Researcher: This site mixes exposed hydrophobic side chains with charged ones and with backbone groups that can hydrogen-bond, and a binder has to accommodate them all. The target is a sulfatase-modifying factor enzyme-like domain-containing protein from unclassified Chloroflexota.

Target sequence: MSVAEPDTVIVPPGDALLGDPVRTEHVNVFAIARRPVTNAEYARYRPAHAPADDAPVRGLSWADAVGYCRWLTTSTGHIYRLPDEREWEKAARAGVLEEPGQLEWTNSWAEGRVLRGGDDPARRRYAGDDLAEVGFRVVRGMTGR

Starting minibinder, 73 residues: SIYEIVLNQMKKLIIKLLKEPGISAKEFYKKKDEFIKATAPKLSKEELEKLEDFANDEDGFDFAEENYGEDLQ

Co-folded model of the target and the binder:
């Protein structure tokens, strides 16, 4: 109860047209943060993190992002995780995400750990060589606990 | 029974809230908690626990997924 929770928006369950070319995908209900995790928010998990400003955090590994979600879950008593790529895309296409331009970690795996973000909501990227511009946002789980 | 009436009202509330564009998770849970608090005096302890479990756990979200695209009346 001592850690402030991010502002999340509910994305209702149901079919969405996702991908390129688009196809119908079923995505269950989830709540996704309107904004990426900021440096200040991440610094509550890792006090040595700098800067501690309100800009989106970046330069983190996938494991760092997962660690933040687990810490947030423990600290708040509500389940937080990374979005899967279909959740991210559905939210982006619905216009509910703020600051979607930076690459963001997802919980999805294909040819590698999947990133989403940038000006094309359907574009899948992979964690390869350069993590300097990769951040993340969280989902509050609403099914499965 | 009174429990069945209250449960049906919770089901309608869940669908209504999910259809509100841009509803936050905080507001979604707040509205359900307010309904539970308002109806609690009409329910036994066991009935209240069942309502809370439905409202906040997998059964309620399975209901919402199955019924989101349909009118309930």
């Amino acid at each position: 109860m001592s850690v402030a929770e991010p502002d999340t928006v509910i994305v209702p369950p149901g079919d969405a047209l996702l991908g390129d070319p688009v196809r119908t995908e079923h995505v269950n209900v989830f709540a996704i943060a309107r904004r990426p995790v900021t440096n200040a928010e991440y610094a509550r998990y890792r006090p040595a993190h700098a800067p501690a400003d309100d800009a989106p955090v970046r330069g983190l590994s996938w494991a760092d992002a997962v660690g933040y979600c687990r810490w947030l879950t423990t600290s708040t008593g509500h389940i937080y995780r990374l979005p899967d790529e279909r959740e991210w895309e559905k939210a982006a296409r619905a216009g509910v995400l703020e600051e979607p331009g930076q690459l963001e970690w997802t919980n999805s795996w294909a040819e590698g750990r999947v990133l989403r973000g940038g000006d094309d909501p359907a574009r899948r990227r992979y964690a390869g060589d350069d993590l300097a511009e990769v951040g993340f946002r969280v989902v509050r789980g609403m099914t499965g606990r | 029974s009174i429990y069945e009436i209250v449960l049906n009202q919770m089901k309608k509330l869940i669908i209504k809230l999910l259809k509100e564009p841009g509803i936050s998770a905080k507001e979604f849970y707040k509205k359900k908690d307010e309904f539970i608090k308002a109806t609690a005096p009409k329910l036994s302890k066991e009935e209240l626990e069942k309502l809370e479990d439905f409202a906040n756990d997998e059964d309620g979200f399975d209901f919402a997924e199955e019924n989101y695209g349909e009118d309930l009346q």

Modeller: Nothing here comes from an assay: the structures and all effects on binding are a model's predictions. Each candidate carries one substitution in the binder and is compared with the parent, the best design so far.

Researcher: What happens with phenylalanine 61 to valine, in helix 4?

Modeller: The candidate is more likely to bind, by the model, and becomes the parent. Phe61 lies against the target's Val29, Met142 and Thr143, whereas valine keeps only Met142. The smaller residue may let others settle: binder Tyr29 and Asn56 now reach target Arg145, and binder Glu65 trades a hydrogen bond with target His26 for one with the Val29 backbone.

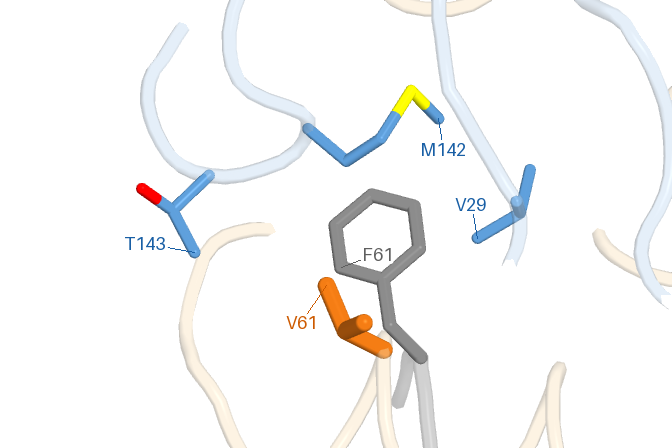
Phenylalanine 61 (gray) to valine (orange), with target Val29, Met142 and Thr143 in blue. In every panel, a dashed line is a polar contact in that particular model; the text follows the consensus of the predictions, so the two can differ.

Researcher: And isoleucine 23 to aspartate, in the loop before helix 2?

Modeller: Binding is far less likely, by the model. Ile23 rests on target Ile10, and their backbones share a hydrogen bond. The candidate cannot be placed reliably, perhaps because a charge is costly beside that hydrophobic side chain.

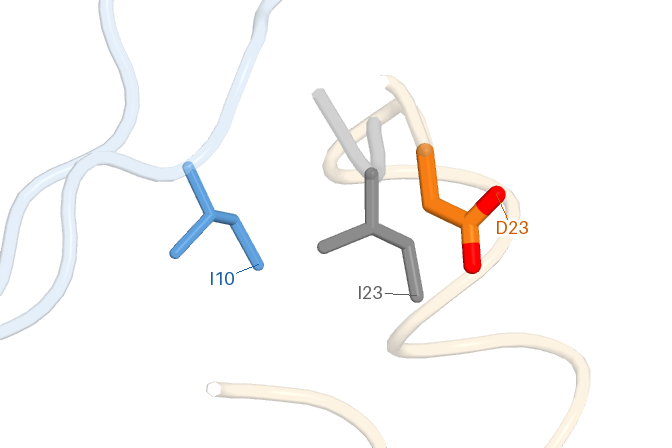
Isoleucine 23 to aspartate, laid onto the parent's pose, with target Ile10.

Researcher: What about alanine 64 to glutamate, in helix 4?

Modeller: The model makes it far less likely to bind. Alanine only grazes target Pro13, and with glutamate no dependable arrangement emerges. A long, charged side chain may not fit, though there are no contacts to confirm that.

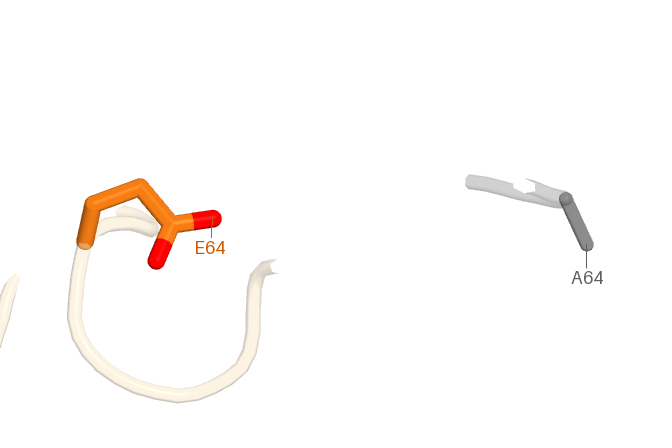
Alanine 64 to glutamate, laid onto the parent's pose, with no target residue close enough to draw.

Researcher: Serine 24 to threonine, just before helix 2?

Modeller: This candidate is predicted to be more likely to bind, so Thr24 is carried forward. Serine merely brushes the target from Asp7 to Ile10, while threonine settles against Asp7. Its extra methyl group plausibly improves the fit without giving up the hydroxyl.

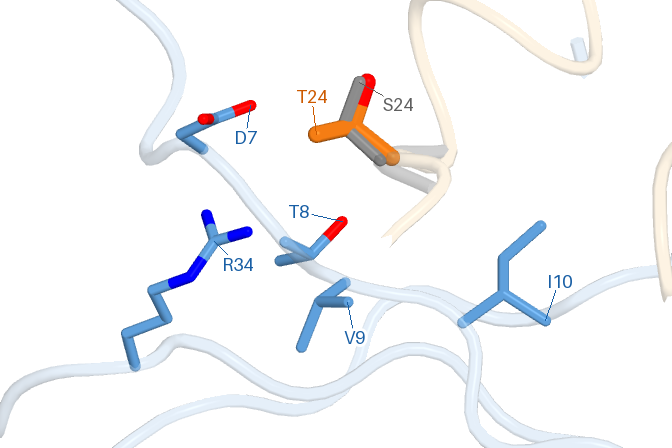
Serine 24 to threonine, with target Asp7 through Ile10 and Arg34.

Researcher: How does tyrosine 29 to aspartate fare, in helix 2?

Modeller: By the model, it is more likely to bind, and it becomes the parent. Tyrosine lies against target Arg140, Gly144 and Arg145 and hydrogen-bonds to the backbone of Met142 and Gly144. Aspartate replaces all that with a salt bridge to Arg140, and binder Asn56 loses touch with Arg145. The charge pairing apparently outweighs the broader contact.

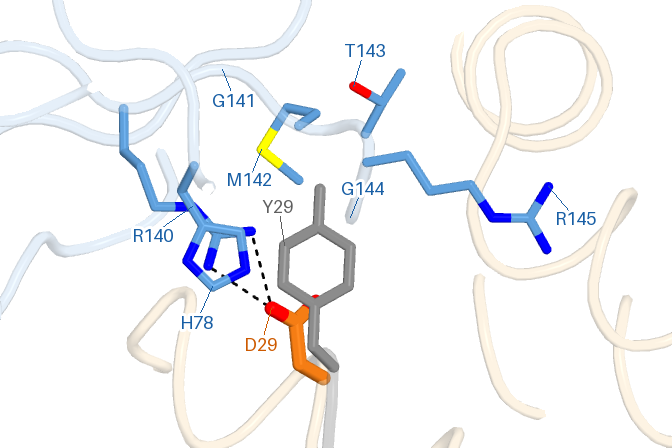
Tyrosine 29 to aspartate, with target His78 and Arg140 through Arg145.

Researcher: Leucine 18 to tryptophan, in helix 1?

Modeller: That one is less likely to bind, the model says. Leucine touches target Ile10, and tryptophan keeps that contact while adding Pro13 and Val29. The contacts alone don't explain the decline, though the large ring may crowd the interface.

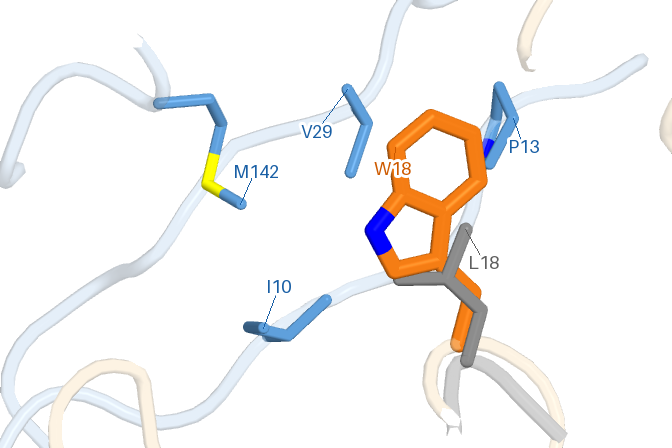
Leucine 18 to tryptophan, with target Ile10, Pro13, Val29 and Met142.

Researcher: What does glutamate 58 to phenylalanine do, in helix 4?

Modeller: It lowers the predicted likelihood of binding. Glutamate hardly reaches target Thr143; phenylalanine meets Val29, and the binder shifts. Binder Leu18 moves from target Ile10 to Pro13, and binder Ala25 gains target Met142 as binder Val61 loses it. Binder Glu65 also comes off target Asn28. The rearrangement seems to cost more than it brings.

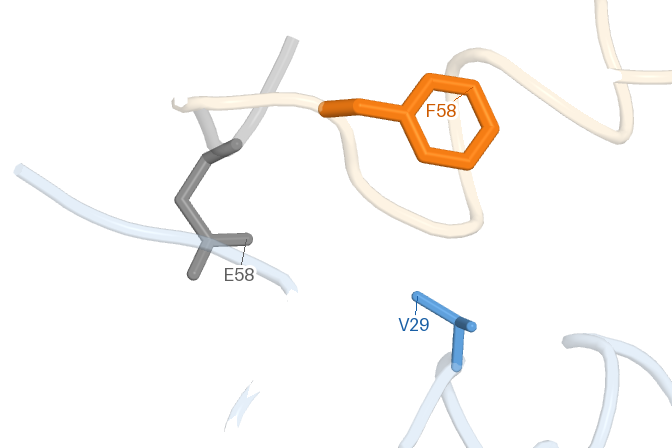
Glutamate 58 to phenylalanine, with the parent laid onto the new pose and target Val29 drawn.

Researcher: And alanine 25 to glutamine, in helix 2?

Modeller: The candidate is less likely to bind, by the model. Both residues touch target Arg140 and pair backbone to backbone with Thr8. Glutamine also reaches target Ala31 and Met142, hydrogen-bonding to the latter's backbone. Those gains don't account for the result; space may simply be tight.

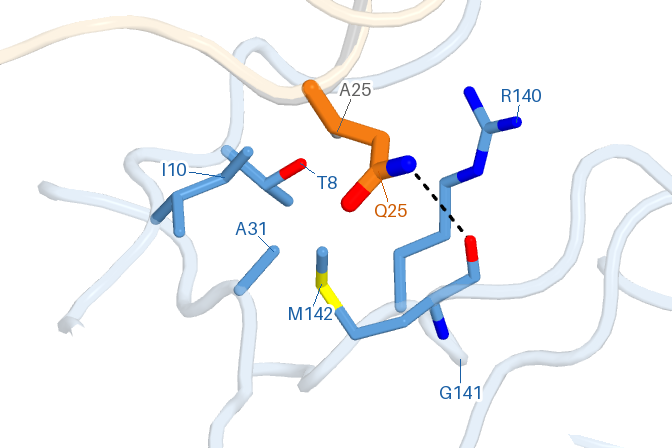
Alanine 25 to glutamine, with target residues including Thr8, Ala31, Arg140 and Met142.

Researcher: What about leucine 18 to phenylalanine?

Modeller: Binding comes out less likely in the model. The ring leaves target Ile10 for Pro13 and Val29. Binder Lys26 gains a salt bridge to target Asp7 and binder Val61 reaches target Thr143, but binder Asn56 loses its backbone hydrogen bond with target Gly144. Taken with tryptophan, this suggests aromatic bulk suits the position less than leucine does.

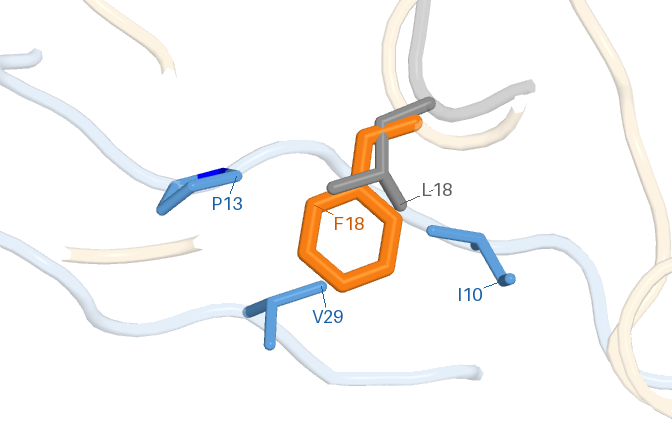
Leucine 18 to phenylalanine, with target Ile10, Pro13 and Val29.

Researcher: Glutamate 65 to serine, in helix 4?

Modeller: The model rates it less likely to bind. Glutamate stretches across target Pro13, Asn28 and Val29 and hydrogen-bonds to the Val29 backbone. Serine, probably too short for that, makes only a hydrogen bond to Asn28. The backbone link between binder Asn56 and target Gly144 also goes.

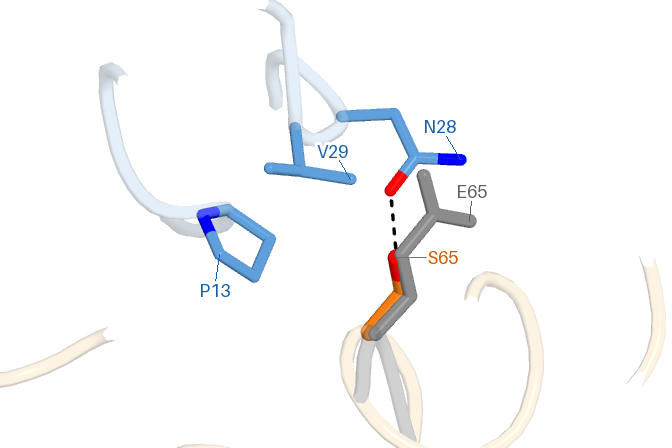
Glutamate 65 to serine, with target Pro13, Asn28 and Val29.

Researcher: And threonine 24 to serine, restoring the starting residue?

Modeller: It is less likely to bind, by the model. In this parent threonine sits against target Thr8, whereas serine only skims that stretch. Binder Ala25 still hydrogen-bonds to Thr8, but no longer backbone to backbone. Threonine may help hold the chains in alignment.

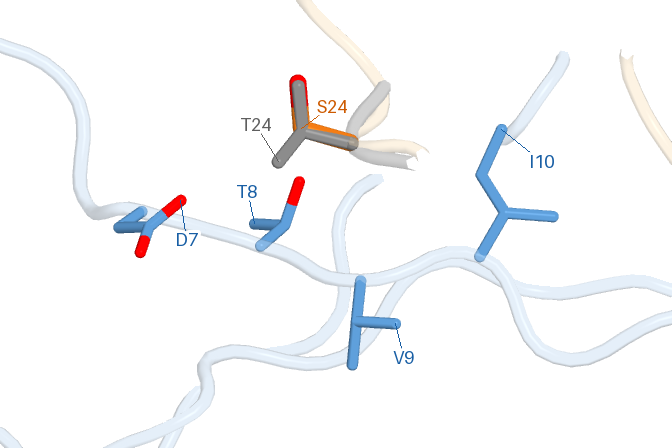
Threonine 24 to serine, with target Asp7 through Ile10.

Researcher: How about glutamate 65 to leucine?

Modeller: Predicted binding becomes far less likely. Leucine retains target Pro13 but loses Asn28 and Val29, and its side chain cannot hydrogen-bond. Since serine keeps a polar contact and suffers less, this position appears to need polarity as well as reach.

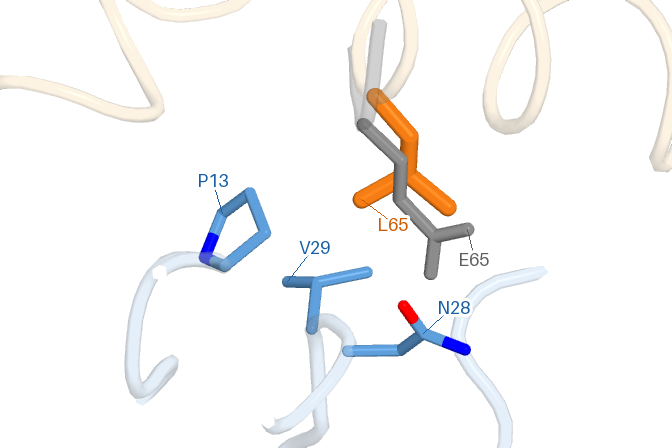
Glutamate 65 to leucine, with target Pro13, Asn28 and Val29.

Researcher: Threonine 24 to tryptophan?

Modeller: By the model, this candidate is far less likely to bind. Beyond threonine's contact with target Thr8, tryptophan covers Asp7, Val9 and Arg34, and binder Lys26 forms a salt bridge to Asp7. The added contacts leave the drop unexplained, but so large a ring could strain the neighbouring backbone pairing.

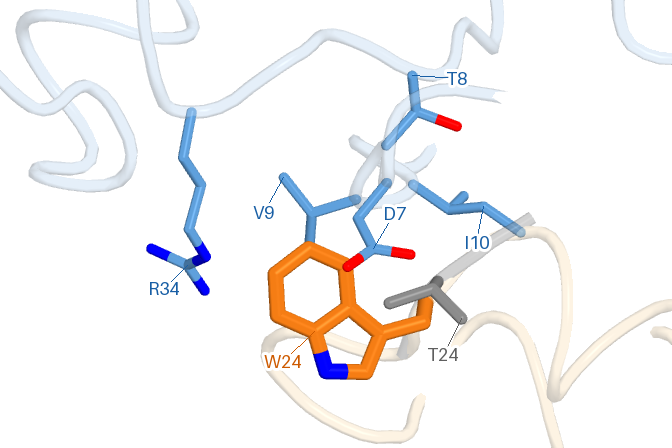
Threonine 24 to tryptophan, with target Asp7 through Ile10 and Arg34.

Researcher: What of glycine 69 to aspartate, in the loop after helix 4?

Modeller: It is about as likely to bind as the parent, by the model, and glycine stays. Neither residue makes lasting contact with the target, which probably explains the indifference.

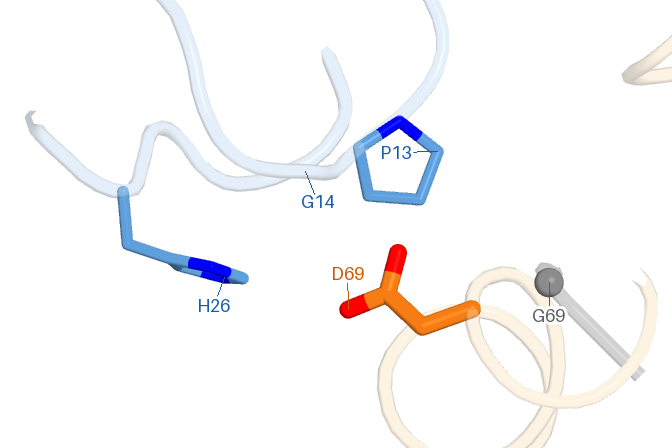
Glycine 69 to aspartate, with target Pro13, Gly14 and His26.

Researcher: Phenylalanine 28 to leucine, in helix 2?

Modeller: The model finds it less likely to bind. Phenylalanine spans target Ile10 and Met142, while leucine reaches only Ile10. A new salt bridge from binder Lys26 to target Asp7 seems not to make up for the lost hydrophobic cover.

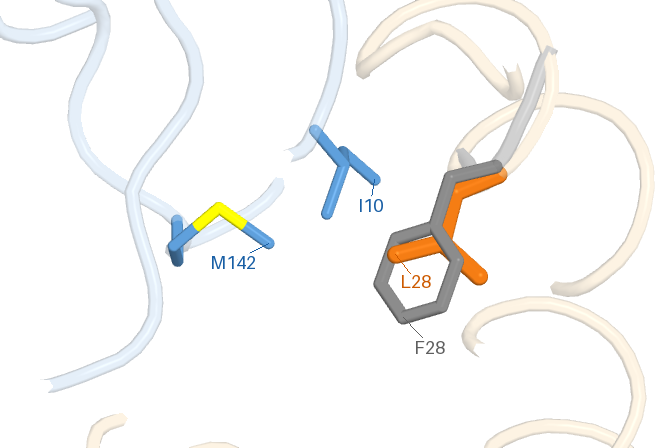
Phenylalanine 28 to leucine, with target Ile10 and Met142.

Researcher: And isoleucine 23 to methionine?

Modeller: The predicted likelihood of binding is essentially unchanged, so the parent keeps isoleucine. Methionine preserves the backbone hydrogen bond with target Ile10 but not the side-chain contact. Set beside aspartate, this suggests that a nonpolar residue that maintains the backbone pairing is enough.

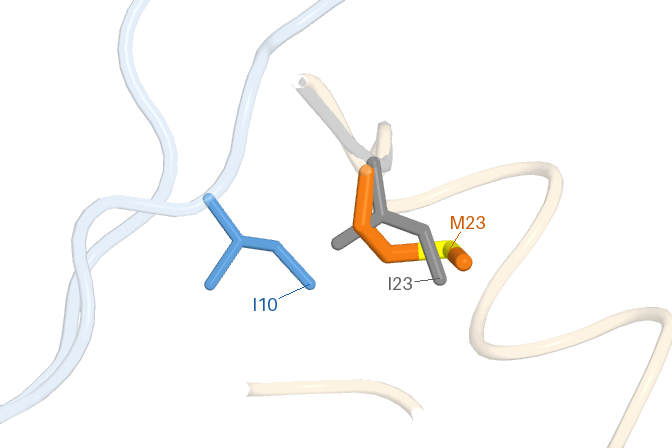
Isoleucine 23 to methionine, with target Ile10.

Researcher: What happens with asparagine 56 to aspartate, in helix 3?

Modeller: That candidate is less likely to bind, by the model. Both residues hold the backbone hydrogen bond with target Gly144. Aspartate also touches target Arg145, though without a salt bridge, so it may be shedding water with little in return.

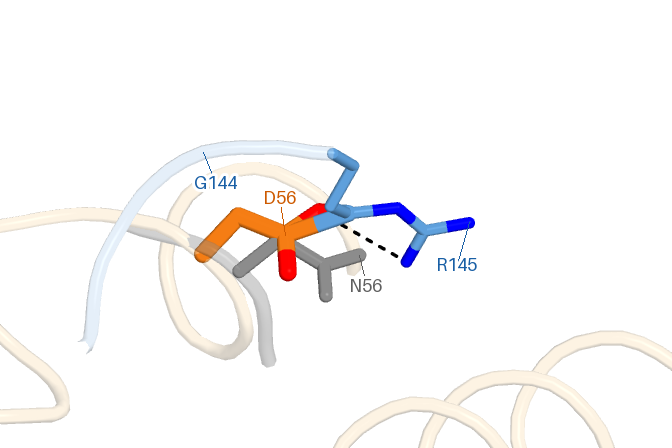
Asparagine 56 to aspartate, with target Gly144 and Arg145.

Researcher: And asparagine 56 to phenylalanine?

Modeller: It is more likely to bind, by the model, and becomes the parent. The backbone hydrogen bond remains, and phenylalanine lies against target Gly144 and Arg145. Binder Asp33 and Glu52 gain salt bridges to that arginine, with Glu52 also resting against it. The ring may position Arg145 where those acids can reach it.

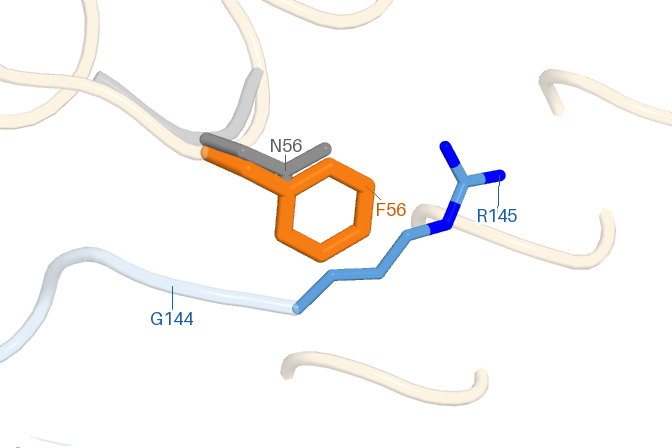
Asparagine 56 to phenylalanine, with target Gly144 and Arg145.

Researcher: Which design ranks highest overall?

Modeller: The one combining Val61, Thr24, Asp29 and Phe56. By the model, it is far more likely to bind than the starting design, and its interface is predicted with confidence.

Its sequence: SIYEIVLNQMKKLIIKLLKEPGITAKEFDKKKDEFIKATAPKLSKEELEKLEDFAFDEDGVDFAEENYGEDLQ

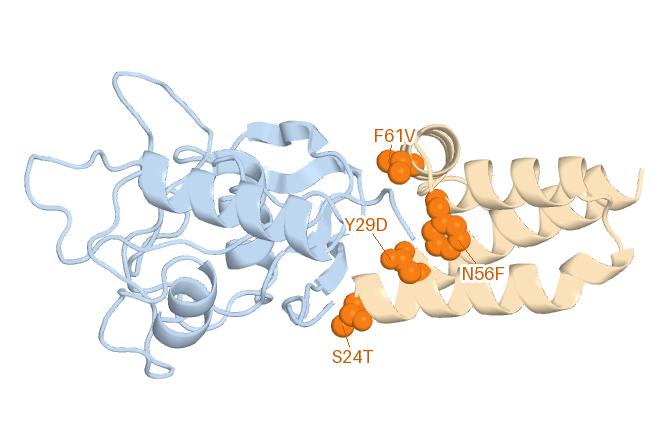
The final complex, with the target pale blue, the binder pale orange and side chains that differ from the start as orange spheres.

Researcher: So what does this target want from a binder?

Modeller: The predictions favor backbone pairing from binder positions 23 and 25 to target Ile10 and Thr8, with isoleucine or methionine at 23, threonine at 24 and a small alanine at 25. Binder Leu18, Phe28 and a compact Val61 cover the hydrophobic surface of target Ile10 and Met142. Binder Glu65 supplies the length and polarity to reach the target's Val29 backbone.

For the target's arginines, they favor well-placed acids: binder Asp29 for Arg140, and binder Asp33 and Glu52 for Arg145, with an aromatic ring alongside at position 56.

They disfavor acids at binder positions 23, 56 and 64, aromatic rings at 18, 24, 58 and 61, trimming Phe28 to leucine, and a short or nonpolar residue at 65. Touching more of the target is no guarantee of better predicted binding; the size and chemistry have to suit the position.